How can a small protein cover an exposed greasy patch while accommodating the charged and polar groups around it? That is the problem at this site on a MobA-like NTP transferase domain-containing protein, approached here with a 68-residue minibinder.

Target: MRLTGIVLAAGKSSRMGRDKLSIVMPDGRCLAAWTLEAALNSDLEKVICVVKPEDSLAWIPSIWLNAASYSRTPDPGTRLQIAVCTDYAYGMAMSLHCGILSAMAYRPEGVMIILADQPLLQAQDINRVAESLAANKLCDYAAATDGVGGKPPAAFREHMLGPLLSLSGDEGARKIMRNAKYAGTHVSLSDFSFWDADTETELERVLDYVNGIR

Starting binder: MKIIRFPFTEEFWEEVEKFMAEQAEKHGVDPWDVKIIFADFLLDAMEEGKKSVTEEEFEAFFERNKRF

Co-folded model of the target and the binder:
Amino acid sequence: MRLTGIVLAAGKSSRMGRDKLSIVMPDGRCLAAWTLEAALNSDLEKVICVVKPEDSLAWIPSIWLNAASYSRTPDPGTRLQIAVCTDYAYGMAMSLHCGILSAMAYRPEGVMIILADQPLLQAQDINRVAESLAANKLCDYAAATDGVGGKPPAAFREHMLGPLLSLSGDEGARKIMRNAKYAGTHVSLSDFSFWDADTETELERVLDYVNGIR
Amino acid sequence: MKIIRFPFTEEFWEEVEKFMAEQAEKHGVDPWDVKIIFADFLLDAMEEGKKSVTEEEFEAFFERNKRF
Repeated sequence: MRLTGIVLAAGKSSRMGRDKLSIVMPDGRCLAAWTLEAALNSDLEKVICVVKPEDSLAWIPSIWLNAASYSRTPDPGTRLQIAVCTDYAYGMAMSLHCGILSAMAYRPEGVMIILADQPLLQAQDINRVAESLAANKLCDYAAATDGVGGKPPAAFREHMLGPLLSLSGDEGARKIMRNAKYAGTHVSLSDFSFWDADTETELERVLDYVNGIR
Repeated sequence: MKIIRFPFTEEFWEEVEKFMAEQAEKHGVDPWDVKIIFADFLLDAMEEGKKSVTEEEFEAFFERNKRF
């Protein structure tokens, strides 16, 4: 199944008052570069990274930036596209819209929505969600879950682009996944796959896990 | 002159899909050829800070940017 990934990296700063995407991880790379690497190493056909206009992109390794497209014109030889969302300040939905509209250049059979602040998400997790959608042809979407409901990473069939483009404000794909009129299948992931670093306590938990403490 | 406002409702998005399918049939092209141009049109409008566009504006944009 031909899926285009949308990595949402135009979100608000953490409650720590810092750019959580640029937090330095033990390997010297930025937190969000770990998530982007998982998307790039997955079976996704293309990956669109949605960023703020003021993002310097310093959190992205130079080798990936040198190989990236910055144009809306599709480039068959390019895996990564950087998409700037000028309306990101209006809420999560605008960043998602920028990603979806950019993805349409690749004529996708569906899109995979990925949050940039999940550093422990792995390529195999993304692939399992993609495979679940492909196997469940009557479902509108397939989503990761920790047992409470569907969460990103979540894959949506092409006919779901309209519903996604109808989100507004700070609404995200979870609103679609909570709506009983849409049929979804779930893929269980470990709790750590969903961890982010929005607080100092959350960041400590991630670092403890990486260092083998938890 | 029909005004298209963002973000769309699901109902309105269904009308937009119908319009794009009609344009594809009119021009004898794959529906995705029209969808790509429509997506670019919307991205331009958002970059310019617009909250709405018209079908006439899209048709003019489409005529300038089609390759067929």

Every structure, gain, loss and neutral result here is computed, not measured. Each round alters the reference, the best design so far, and its changes are kept only if they improve on it.

## Round 1

What does P7->S + A39->I + E47->H do to the starting binder?

Prediction: The modelled interface deteriorates sharply, leaving no reliable pose. In the reference, binder P7 lies against target M94 and S168, A39 against target L101 and M104, and E47 pairs with target R72. Crowding at 39 or lost charge pairing could contribute.

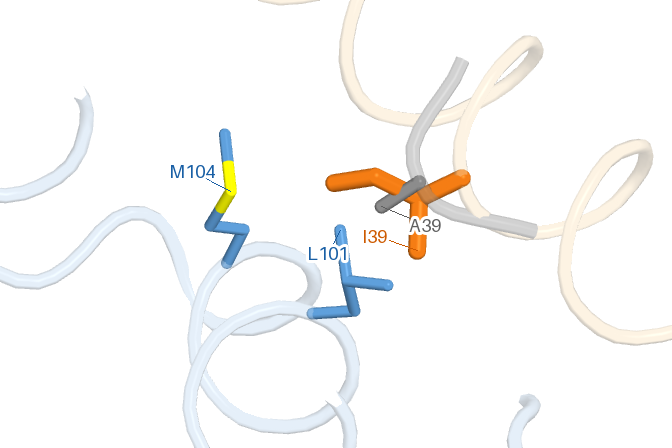
A39->I beside target L101 and M104, with the old side chain gray, the new orange and the target blue. The close-ups each come from a single predicted structure, whose polar contacts are dashed; the text goes by what most predictions agree on, which may be fewer bonds.

## Round 2

How does P7->M + T9->Q fare?

Prediction: Predicted binding is essentially unchanged. In this binder loop, M7 gives up target M94 and S168, while Q9 and neighboring E10 lose backbone hydrogen bonds to target S166. New packing of binder M46 against target C98 may compensate.

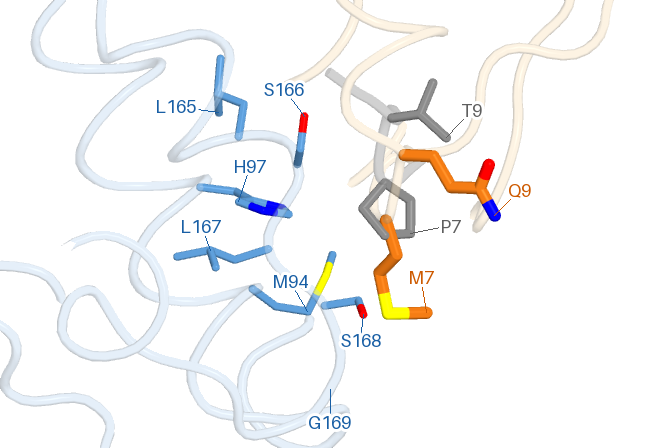
P7->M + T9->Q near target M94, S166 and S168.

## Round 3

What follows from F8->P + Q23->I + L42->I?

Prediction: The predicted effect is about neutral. Binder position 8 goes from grazing target L165 and S166 to a backbone hydrogen bond with S166. Position 23 stays off the interface, and I42 preserves nonpolar contact with target L101.

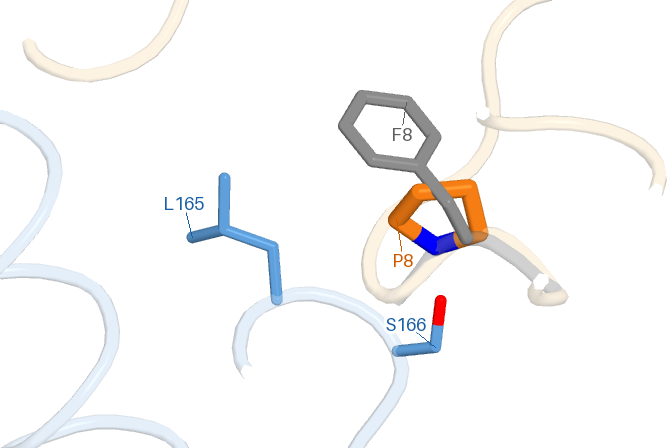
F8->P beside target L165 and S166.

## Round 4

What happens with F12->Q + Q23->I?

Prediction: The modelled interface improves, and this becomes the reference. Both positions lie in the binder's first helix and lack steady target contact before and after. Binder P7 gains packing against target H97, but the contacts do not reveal which change helps or why.

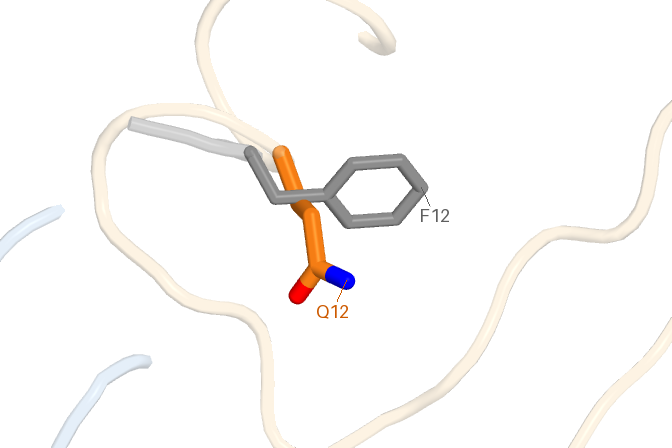
F12->Q, with no target residue near enough to draw.

## Round 5

Does F8->L + L42->M + D44->T make a difference?

Prediction: Predicted binding stays about level. Binder L8 keeps the backbone hydrogen bond that F8 now makes to target S166, and M42 still covers target L101. T44 trades a salt bridge with target R72 for a hydrogen bond, perhaps an adequate substitute. Binder P7 loses target H97.

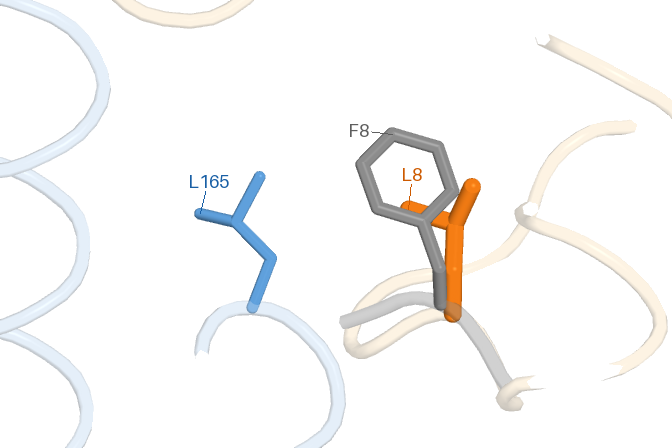
F8->L beside target L165.

## Round 6

What is the effect of W13->K + L43->E + K51->R?

Prediction: This is expected to be a far weaker binder, and its placement is uncertain. In the reference, binder W13 covers target G162 and L165, L43 rests against target R72 and L101, and K51 has no steady partner. Putting charges at two packing positions probably costs nonpolar burial.

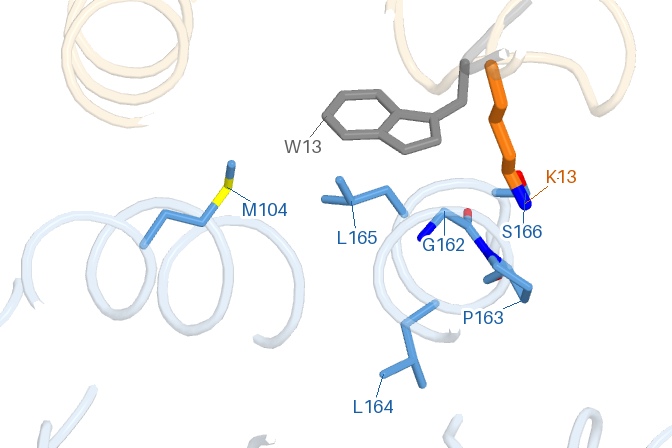
W13->K, overlaid on the reference pose, near target G162 and L165.

## Round 7

Where does D30->L + L43->R lead?

Prediction: The predicted effect is strongly negative. Binder loop position 30 only brushes target R107 either way. R43, in the second helix, retains leucine's packing partners and adds a hydrogen bond to target S102, but brings positive charge beside target R72. Repulsion plausibly outweighs the new bond.

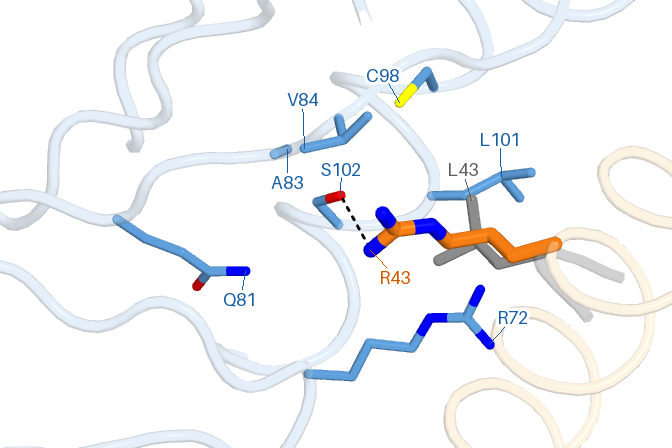
L43->R among target R72, L101 and S102.

## Round 8

How does F8->Y + R67->H compare with the reference?

Prediction: The pair is predicted to diminish binding. Binder Y8 leans on target L165 and loses the backbone hydrogen bond to target S166, while position 67 stays clear of the target. Fitting tyrosine may shift the loop's backbone.

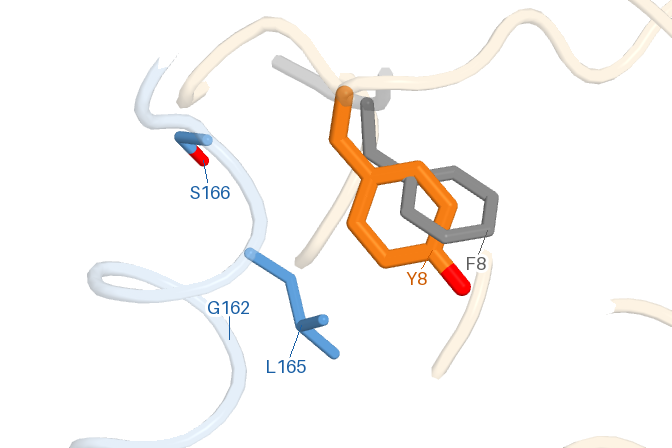
F8->Y near target G162, L165 and S166.

## Round 9

What comes of E10->D + K35->Q + L42->D?

Prediction: Predicted binding is greatly reduced, and no dependable pose emerges. In the reference, binder E10 bonds to target S166, K181 and Y182, K35 pairs with target E158, and L42 meets target L101. Shorter reach, a lost salt bridge and an acid facing leucine could each hurt.

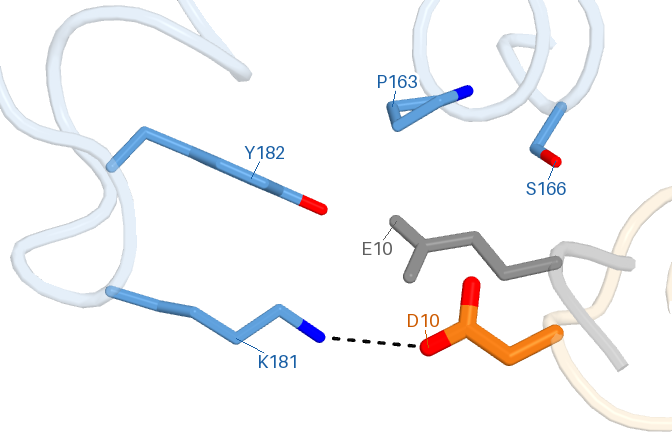
E10->D near target S166, K181 and Y182.

## Round 10

How does the design respond to I36->V + E59->K?

Prediction: The modelled interface holds roughly steady. Binder V36, smaller but still nonpolar, keeps isoleucine's contacts with target A105 and R107. Position 59, in the third helix, remains outside the interface.

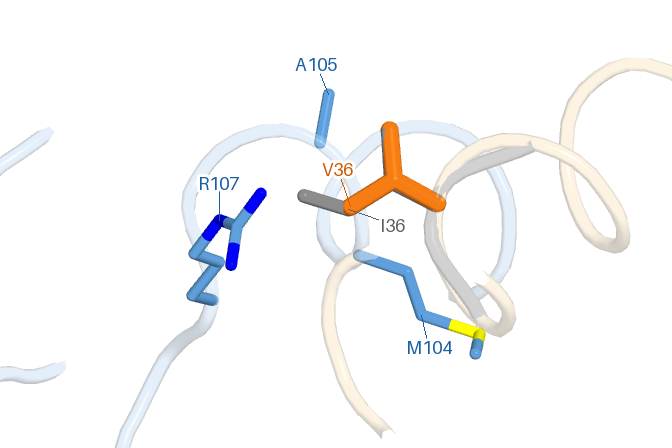
I36->V beside target M104, A105 and R107.

## Round 11

What does P7->I + D33->Y + E47->I bring?

Prediction: A much weaker binder is expected. Binder positions 33 and 47 lose their salt bridges to target R107 and R72, respectively. I7 exchanges target H97 for M94, and binder L43 gains target C98, but this packing apparently cannot replace the charge pairs.

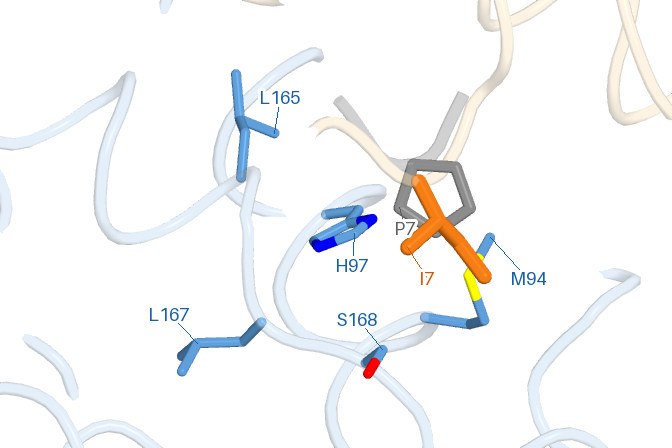
P7->I near target M94, H97 and S168.

## Round 12

What about D30->Y + W32->D + E47->Y?

Prediction: The modelled interface deteriorates greatly. Binder W32 lay against target R107 and E158, whereas D32 scarcely reaches R107 and Y30 has no steady contact. Y47 rests on target T86 instead of pairing with target R72. Losing both ring surface and a salt bridge is the likely cost.

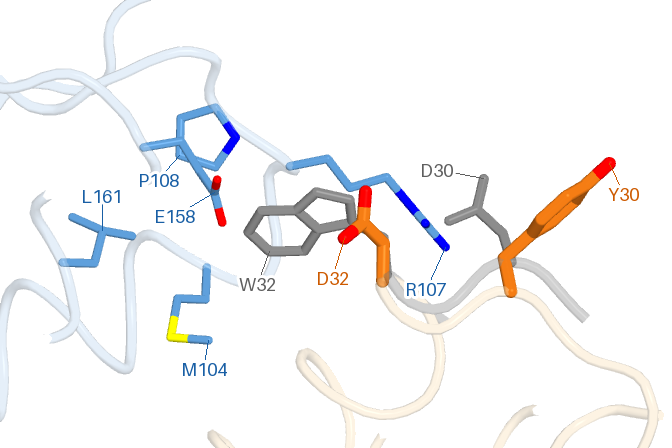
W32->D + D30->Y near target R107, P108 and E158.

## Round 13

How does I36->P + D40->N + K50->R turn out?

Prediction: The set is predicted to boost binding, and all three changes join the reference. In the binder's second helix, position 36 shifts from target A105 and R107 to M104 and A105. N40 packs against target R72, giving up a salt bridge and backbone hydrogen bond, while position 50 stays unengaged. Binder W32 gains a backbone hydrogen bond to target R107, suggesting that the helix sits differently.

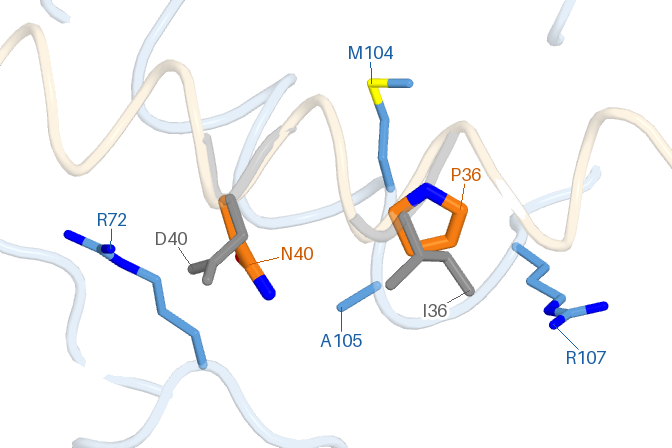
I36->P + D40->N beside target R72, M104, A105 and R107.

## Round 14

What results from I3->K + F6->W + L42->I?

Prediction: Predicted binding hardly moves. Binder position 3 remains away from the target, W6 newly skims target D87 and M94, and I42 still meets target L101. Elsewhere, binder P7 gains target S168 and E10 loses target P163, possibly an even trade.

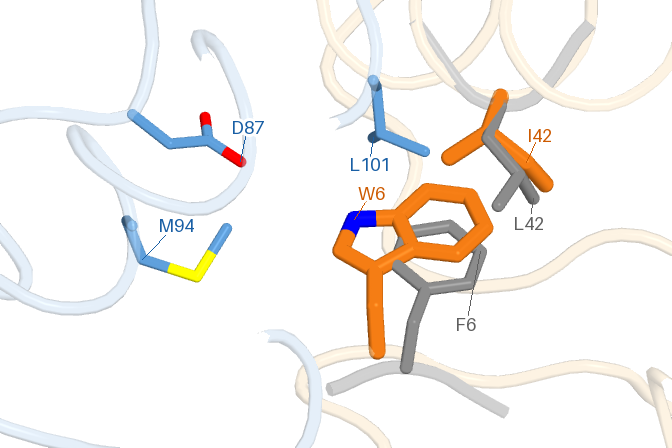
L42->I + F6->W near target D87, M94 and L101.

## Round 15

How does F8->Y + P36->W + K51->W perform?

Prediction: These changes are predicted to diminish binding severely. Binder W36 swaps target M104 for P74, and position 51 settles onto target Y90, which it previously grazed. Binder D30 also pairs with target R107. However, binder Y8 and W32 lose their backbone hydrogen bonds, and K35 leaves target M104. The added bulk may displace these anchors.

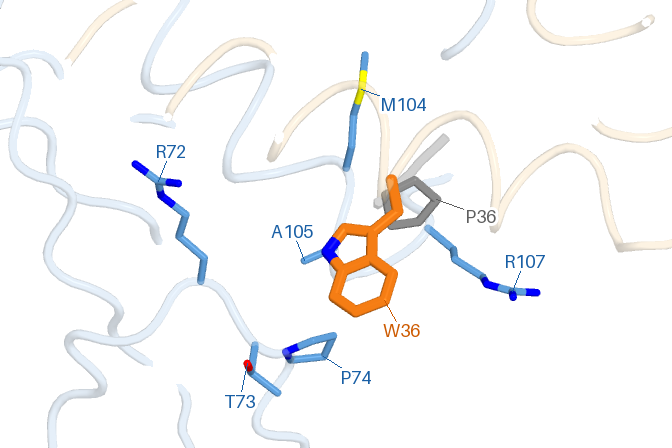
P36->W among target P74, M104, A105 and R107.

## Round 16

What does E10->F + N40->E do?

Prediction: The predicted effect is negative. Binder F10 keeps target P163 but loses the bonds to target S166, K181 and Y182. Binder E40 lets go of target R72, and F8 loses its bond to target S166. A phenyl ring seems poorly matched to this polar corner.

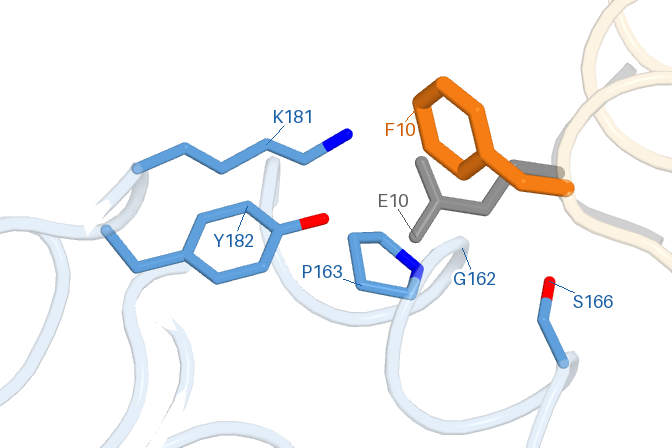
E10->F near target P163, S166, K181 and Y182.

## What this target wants

The best design comes from round 13 and carries F12->Q + Q23->I + I36->P + D40->N + K50->R. It is expected to be a far stronger binder than the start, with a confidently modelled interface.

Final binder: MKIIRFPFTEEQWEEVEKFMAEIAEKHGVDPWDVKPIFANFLLDAMEEGRKSVTEEEFEAFFERNKRF

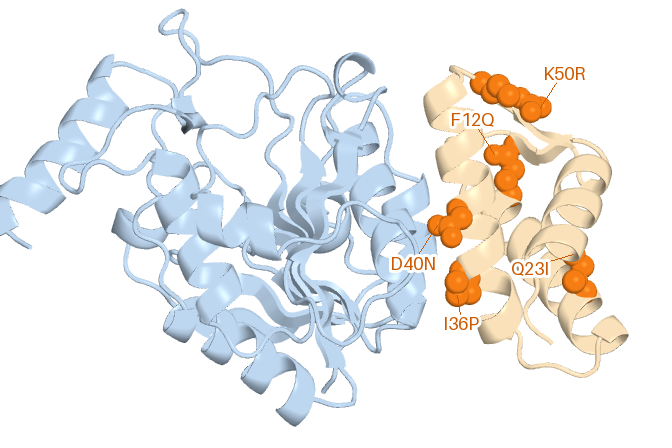
The final complex, with the target pale blue, the binder pale orange and side chains differing from the start as orange spheres.

The predictions favor a nonpolar helix face over target L101, M104 and A105: compact side chains at binder 36 and 39, leucine at 43, and leucine, isoleucine or methionine at 42. Tryptophans flank it, binder W13 on target G162 and L165, and W32 on target M104, R107, P108 and E158.

Around the rim they favor complementary charges: binder E10 with target K181, D33 with target R107, K35 with target E158, and E47 with target R72. Not every salt bridge appears necessary, since neutral polar residues are tolerated at binder 40 and 44. The best model also has backbone hydrogen bonds from binder F8 and E10 to target S166, and from W32 to target R107.

The predictions disfavor charges at binder 13, 32, 42 and 43, extra bulk at 36 and 39, tyrosine at 8, and removing the acids at 10, 33 and 47. Because every round combines changes, these single-position preferences remain inferences.